A tyrosine sits on a loop of the target, beside a cysteine and near a patch of leucines and aromatic rings, offering a binder both a flat face and a hydroxyl group. The target is a DUF3471 domain-containing protein from Brevibacillus choshinensis.

Target sequence: MSVTGVYEHQCYGTITISYIDGQLSMRYNGLVFVLKPMADSRFLATLDESYTLQFPISFQTNHEGMIVSLSAPFEPGEGAKPLVFTRKEMNSLPKWSDGHDG

Starting minibinder, 79 residues: SKLKELRKLLEELKNVKKLEKEFKEDTEELINLIDKAIENDRPAHIILVLIREFAKLVEKEIDDPEIKSILAKIRRLSQ

Modelled complex:
Amino acid sequence: MSVTGVYEHQCYGTITISYIDGQLSMRYNGLVFVLKPMADSRFLATLDESYTLQFPISFQTNHEGMIVSLSAPFEPGEGAKPLVFTRKEMNSLPKWSDGHDG
Amino acid sequence: SKLKELRKLLEELKNVKKLEKEFKEDTEELINLIDKAIENDRPAHIILVLIREFAKLVEKEIDDPEIKSILAKIRRLSQ
Repeated sequence: MSVTGVYEHQCYGTITISYIDGQLSMRYNGLVFVLKPMADSRFLATLDESYTLQFPISFQTNHEGMIVSLSAPFEPGEGAKPLVFTRKEMNSLPKWSDGHDG
Repeated sequence: SKLKELRKLLEELKNVKKLEKEFKEDTEELINLIDKAIENDRPAHIILVLIREFAKLVEKEIDDPEIKSILAKIRRLSQ
């Protein structure tokens, strides 16, 4: 399941996940992070080789196995909950009307 | 407040003619992030870090005295 796409938070803005030259990358507020898998199924986001800004992120799936969000540890403090960015971008097709809204 | 002062400096930076279009767009994104944080009374910590790292990025890429002067103020204030 591809993790690429656009993820939004109402107050913290927009994270874009894409491949850049075959490298999984995260763009957030003009900065580009390299994403590398961690042993525990998270990804380590690293800004550059100096490691001045580095943090784990994780993706969440729904019961159908679809990627629906990502979590980032952007709030400080012991025990702070990660911020959840909701996957928002679909390709440009108009949304179907299926009558099952509810 | 510190965020309001940073917002002013980012507006100055955005308006420098020599700043590349992509950096102007990134600066606008940071201004929007500040506005949302003030509007919603949200913690500023990650915003300060993002601004500092963005300023370091632009400083490495652009050798212009006007831009470097603005970036130095941004970096000092976002420490």

That tyrosine, target Y12, starts out against L33 on the binder's helix 2 and I46 on its helix 3. Each mutant is compared with the parent sequence, meaning the best design so far. All structures and binding changes come from a model's prediction and assessment of each interface, not from measurement.

## Mutant 1: I46→V

With I46→V in helix 3, computed binding drops sharply. The isoleucine lies against target Y12 and F74, whereas the valine mutant cannot be placed reliably. Valine is just one carbon smaller, which suggests that this starting interface has little hydrophobic contact to spare.

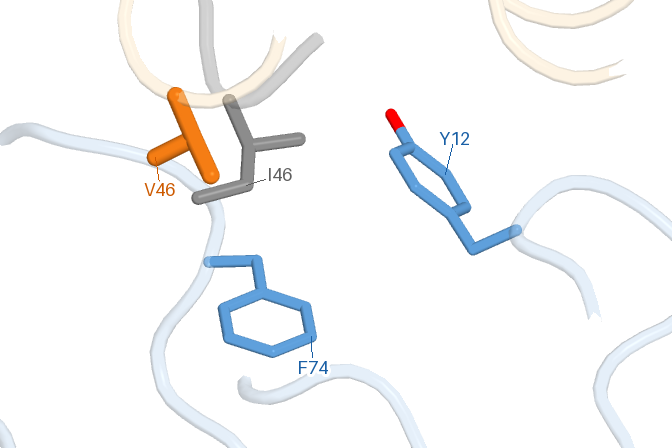
I46→V beside target Y12 and F74, with the old side chain gray, the new one orange and target residues blue. These views use one predicted model apiece and draw its polar contacts as dashes; the discussion ignores those that don't recur across predictions.

## Mutant 2: L50→K

L50→K, a turn further along helix 3, sends computed binding far down. The leucine rests on target Y28 and N29; with lysine, no dependable complex emerges. A likely cause is the cost of burying a charge where a nonpolar side chain fits.

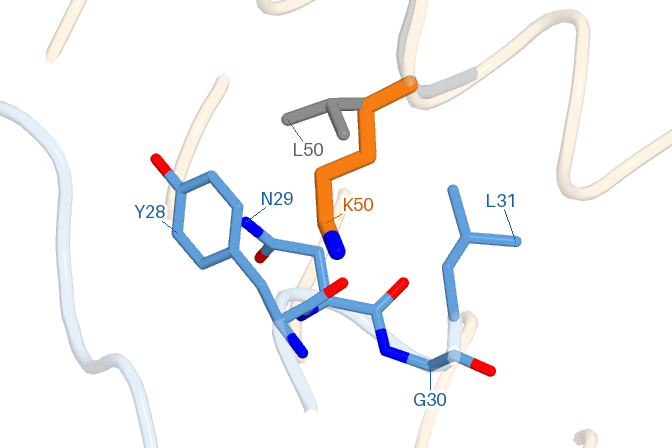
L50→K, overlaid on the parent's pose, with target Y28, N29, G30 and L31.

## Mutant 3: F54→L and K56→A

Computed binding falls steeply when helix 3 takes F54→L and K56→A. In the parent, F54 only grazes target N29 and L31, and K56 grazes target T52, yet the mutant's placement becomes uncertain. Such light contacts do not explain the loss.

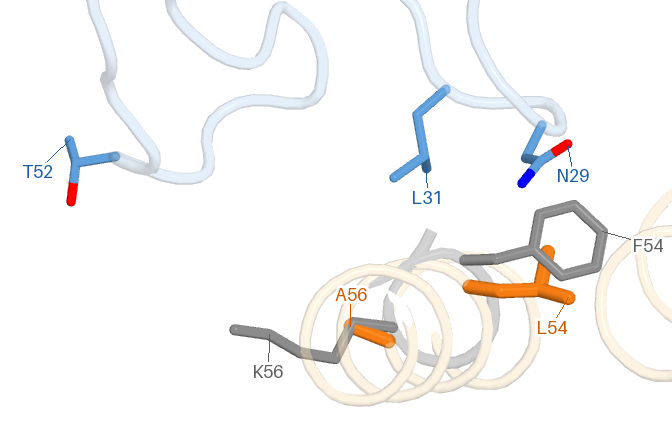
F54→L and K56→A near target N29, L31 and T52.

## Mutant 4: K36→Y

K36→Y in helix 2 raises computed binding. The lysine hardly reaches target Q10 and C11, while the tyrosine settles against target C11 and Y12. Its broad ring probably covers this loop better than a thin, flexible chain does in this setting. Y36 is carried forward.

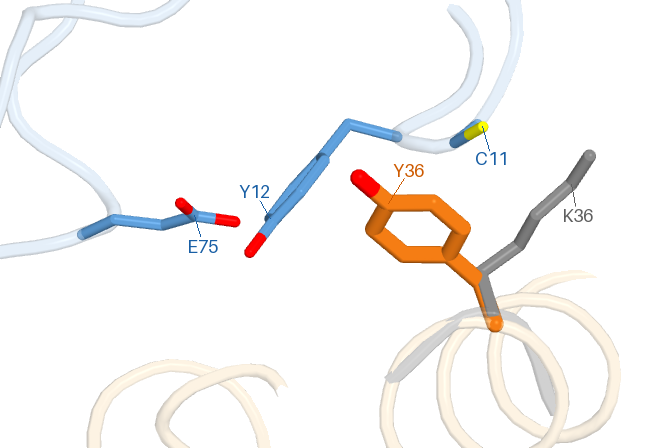
K36→Y with target C11, Y12 and E75, the old binder overlaid on the new pose.

## Mutant 5: L33→M and L57→K

Pairing L33→M in helix 2 with L57→K in helix 3 brings computed binding up. The longer, more flexible M33 keeps the contact with target Y12 and adds target Y28. Where L57 only brushes target G30 and L31, K57 lies along both and hydrogen-bonds to the G30 backbone, a job suited to lysine's hydrocarbon stem and amine tip.

The binder's unchanged E29 also engages, touching target G13 and hydrogen-bonding to target N29 and the T14 backbone. Either mutation could be responsible, and both join the parent sequence.

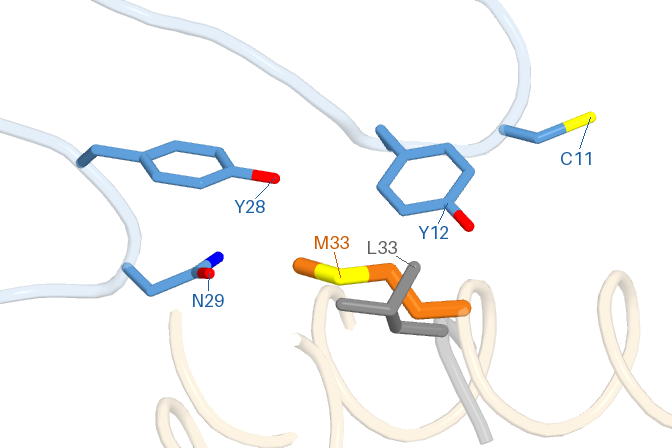
L33→M among target C11, Y12, Y28 and N29.

## Mutant 6: L50→Q

L50→Q lowers computed binding greatly. The parent's leucine sits against target Y28, and the mutant has no trustworthy docked position. Glutamine is neutral, so charge alone cannot account for both this result and the lysine one. The position seems to need a nonpolar side chain.

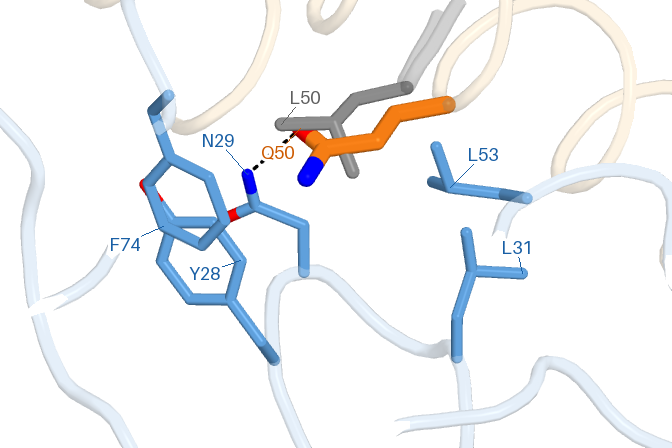
L50→Q with target Y28, N29, L31, L53 and F74.

## Mutant 7: D26→N and I47→L

Together, D26→N in helix 2 and I47→L in helix 3 cause a large fall in computed binding. Binder residue 26 stays against target N29 but loses its hydrogen bond to the target G30 backbone, and residue 47 loses its hold on target Y12. Both swaps preserve size, so polar chemistry or branching may matter, though their effects cannot be separated.

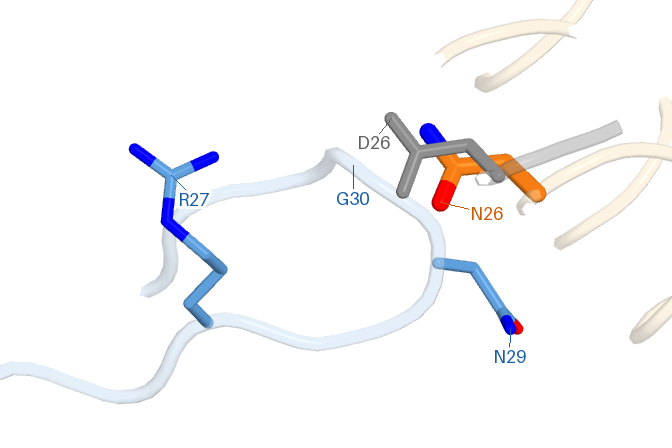
D26→N beside target R27, N29 and G30.

## Mutant 8: V58→I

Computed binding holds about level with V58→I in helix 3. Neither side chain makes lasting contact with the target, which probably explains the indifference. A hydrogen bond appears between binder E53 and target T52 without evident benefit, and the parent keeps V58.

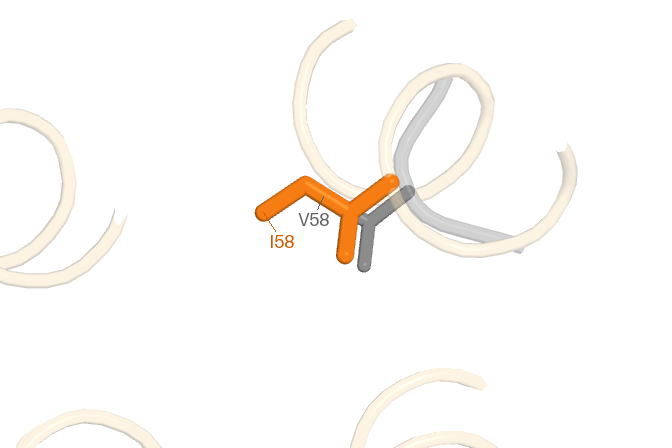
V58→I, with no target residue close enough to draw.

## Mutant 9: L30→Y and Y36→D

Making L30→Y and Y36→D in helix 2 drives computed binding far down. Y30 retains the leucine's contact with target N29 and adds a hydrogen bond to its backbone. However, D36 keeps only target C11, losing Y12, and binder E29 lets go of target G13, T14 and N29. These losses plausibly outweigh the new bond, whichever mutation causes them.

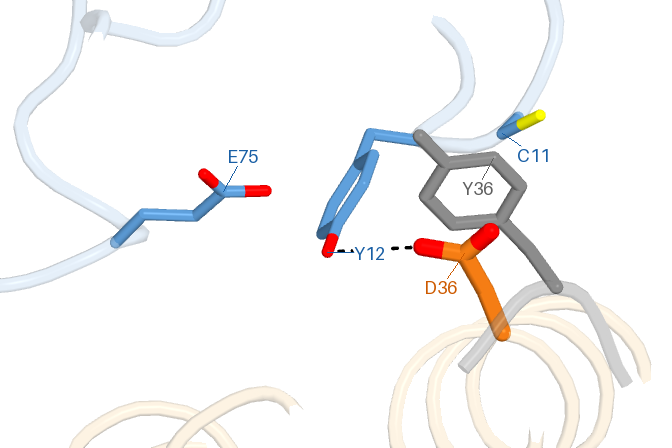
Y36→D near target C11, Y12 and E75.

## Mutant 10: E29→W

After E29→W in helix 2, computed binding plunges. The glutamate fits against target G13 and hydrogen-bonds to target N29 and the T14 backbone; with tryptophan, the binder's position is unresolved. A bulky ring cannot accept hydrogen bonds as a carboxylate does, and it may also crowd the site.

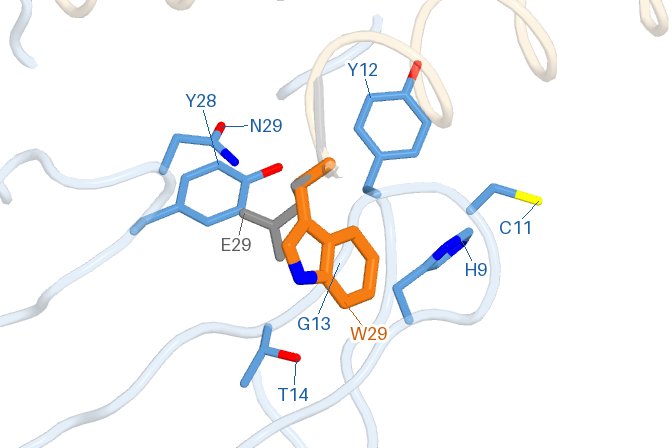
E29→W, overlaid on the parent's pose, with target residues including G13, T14 and N29.

## Mutant 11: E29→Y and K57→W

E29→Y with K57→W cuts computed binding severely. The binder docks differently: Y29 touches target D48 and L53, hydrogen-bonding to D48, while W57 meets target Y51 and T52. These contacts replace those of E29 with target G13, T14 and N29, and of K57 with target G30 and L31. The original polar pair may help set the binder's orientation.

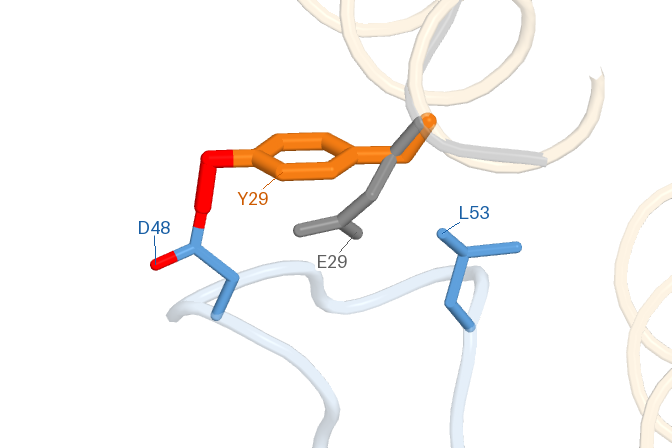
E29→Y with target D48 and L53, the old binder overlaid on the new pose.

## Mutant 12: E29→Y and I47→Y

When E29→Y comes with I47→Y, computed binding goes down. The pose again shifts, taking residue 29 from its hydrogen-bond partners to target L47, D48 and L53. Residue 47 of the binder leaves target Y12 and only skims target N29 and L31. Both mutants carrying Y29 move, which implicates that mutation without isolating it.

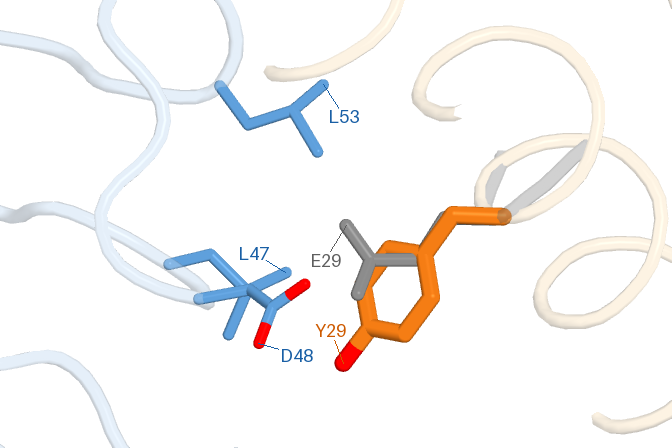
E29→Y with target L47, D48 and L53, the old binder overlaid on the new pose.

## Mutant 13: E29→G and F54→Y

Computed binding is much lower with E29→G and F54→Y. Glycine has no side chain, and the glutamate's hydrogen bonds give way to a faint touch on target N29. Y54 now leans on target G30, where F54 only grazes target N29 and L31. The missing carboxylate is a plausible cause, though glycine may also loosen helix 2 and Y54 may contribute.

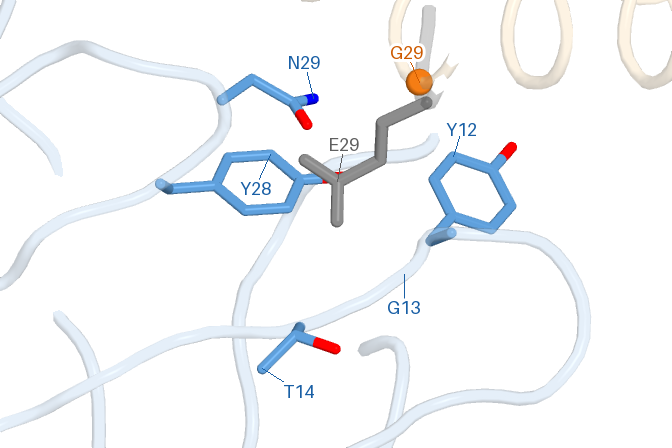
E29→G with target Y12, G13, T14, Y28 and N29.

## Mutant 14: L30→P and R42→E

L30→P in helix 2 and R42→E in the following loop take computed binding steeply down. In the parent, L30 touches target N29 and R42 forms a salt bridge with target E75; the mutant finds no reliable placement. Proline tends to break helices, and E42 would face a like charge, so either could be responsible.

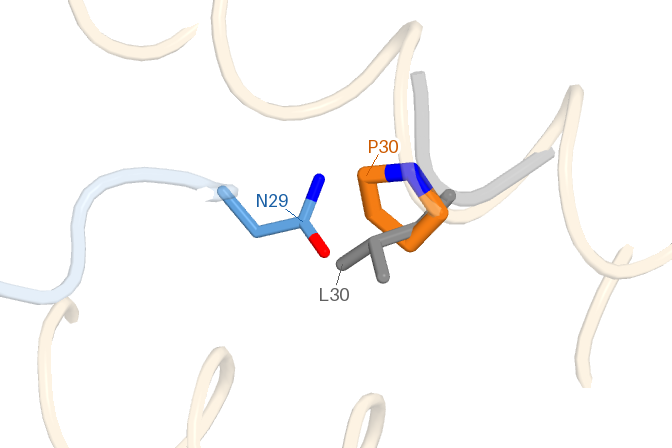
L30→P, overlaid on the parent's pose, beside target N29.

## Mutant 15: V49→L and S78→F

With V49→L in helix 3 and S78→F in helix 4, computed binding goes up. Residue 49 contacts target L53 before and after, while residue 78 has no persistent target contact in either form. Elsewhere, binder I46 gains target F55, and binder R52 and E53 hydrogen-bond to target T52, R52 to its backbone.

The longer leucine may reseat helix 3, but an indirect effect of F78 cannot be excluded. Both mutations are carried forward.

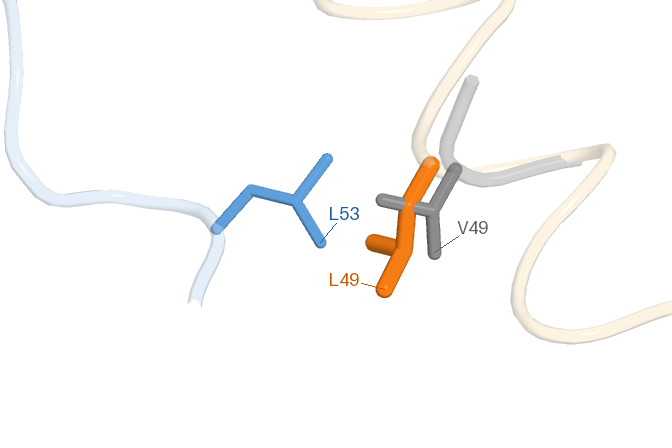
V49→L beside target L53.

## Mutant 16: I46→N

I46→N produces a large drop in computed binding. Asparagine still touches target F55 and F74 and even adds a hydrogen bond to the target P73 backbone, while binder D26 gains contact with target G30. However, binder R52 loses its bond to target T52, and K57 no longer rests against target G30. A polar amide is probably a poor partner for two phenyl rings.

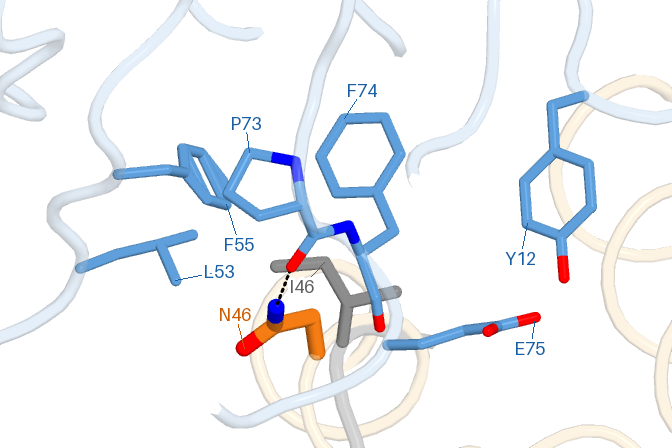
I46→N among target residues including F55, P73 and F74.

## Mutant 17: Y36→K

The reversion Y36→K leaves computed binding about the same. Lysine gives up target Y12, keeps C11 and hydrogen-bonds to the target Q10 backbone. Binder N40 now meets target C11, while binder R42 and the P43 backbone engage target Y12. Meanwhile, binder D26 loses its bond to target G30, and E29 loses target G13 and T14.

The gains and losses appear to balance, so the tyrosine's advantage seems to depend on the surrounding sequence. The parent retains Y36.

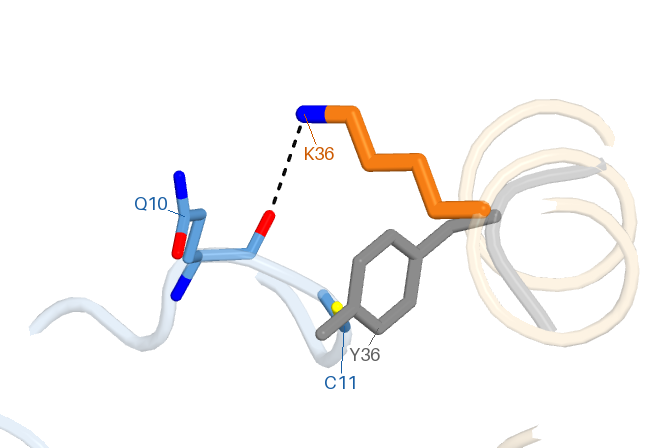
Y36→K with target Q10 and C11, the old binder overlaid on the new pose.

## Mutant 18: I46→V and E53→H

Computed binding hardly changes with I46→V and E53→H in helix 3. V46 keeps target F55 and F74 and adds P76. H53 covers target L31, L47 and L53 as the glutamate does, although both hydrogen bonds to target T52 disappear.

Valine, so costly in the starting design, is tolerated here. The accumulated mutations may cushion it, or H53 may compensate. Neither mutation is kept.

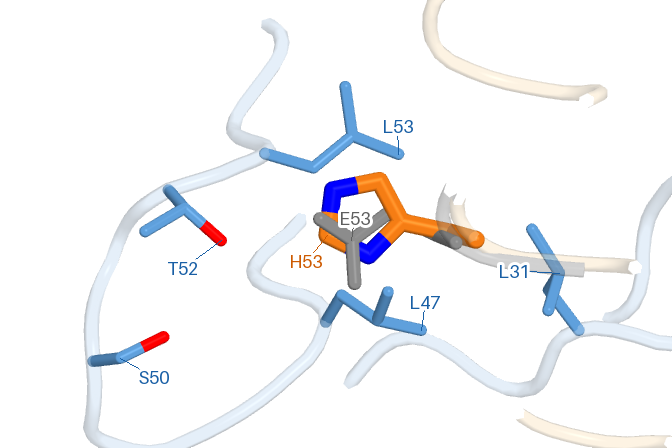
E53→H with target L31, L47, S50, T52 and L53.

## Mutant 19: L49→M

L49→M makes little difference to computed binding. Both side chains lie against target L53, suggesting that either of these similarly sized nonpolar residues serves. The parent sequence stays as it is.

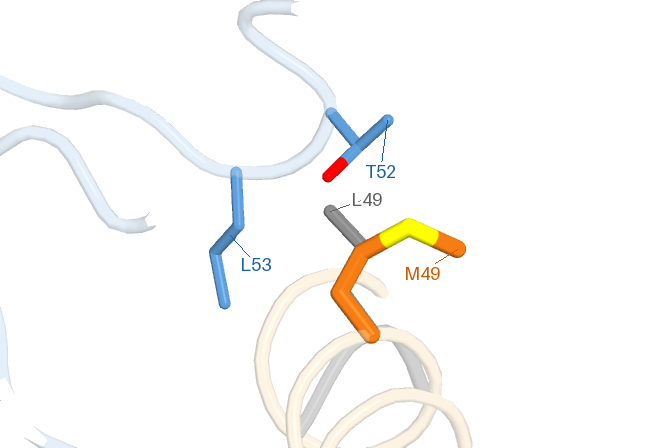
L49→M beside target T52 and L53.

## What the target wants

The best design overall is mutant 15, which carries L33→M, K36→Y, V49→L, L57→K and S78→F. Its computed binding is far above that of the start, and its interface is predicted with confidence.

Final sequence: SKLKELRKLLEELKNVKKLEKEFKEDTEELINMIDYAIENDRPAHIILLLIREFAKKVEKEIDDPEIKSILAKIRRLFQ

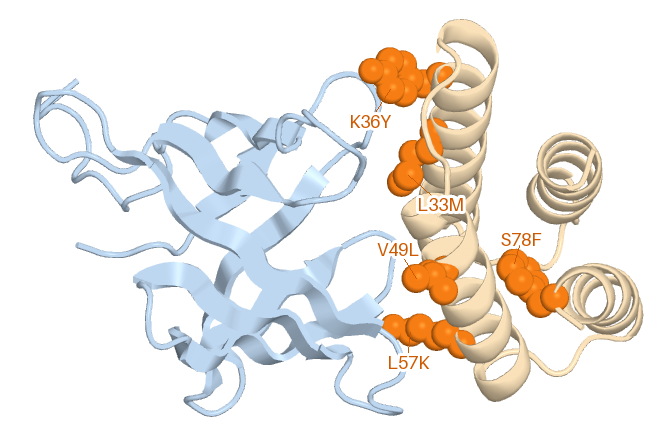
The final complex, with the target pale blue, the binder pale orange and side chains that differ from the start as orange spheres.

The predictions favor a nonpolar center: binder M33, I47 and L50 against target Y12 and Y28, leucine or methionine at 49 against target L53, and isoleucine at 46 against target F55 and F74. Valine at 46 serves only in some contexts. Tyrosine at 36 suits target C11 and Y12, although lysine matches it in the final background.

Around that center, they favor polar side chains with specific partners. Binder E29 reaches target T14 and N29, binder D26 and K57 bond to the target G30 backbone, and binder R42 pairs with target E75. Of these, only E29 is tested alone. Binder position 53 covers the target's leucine patch, and its hydrogen bond appears dispensable.

The predictions argue against polar residues at binder positions 46 and 50, and against aromatic rings or glycine at 29. On the weaker evidence of paired mutations, they also discourage proline at 30 and acidic residues at 36 or 42.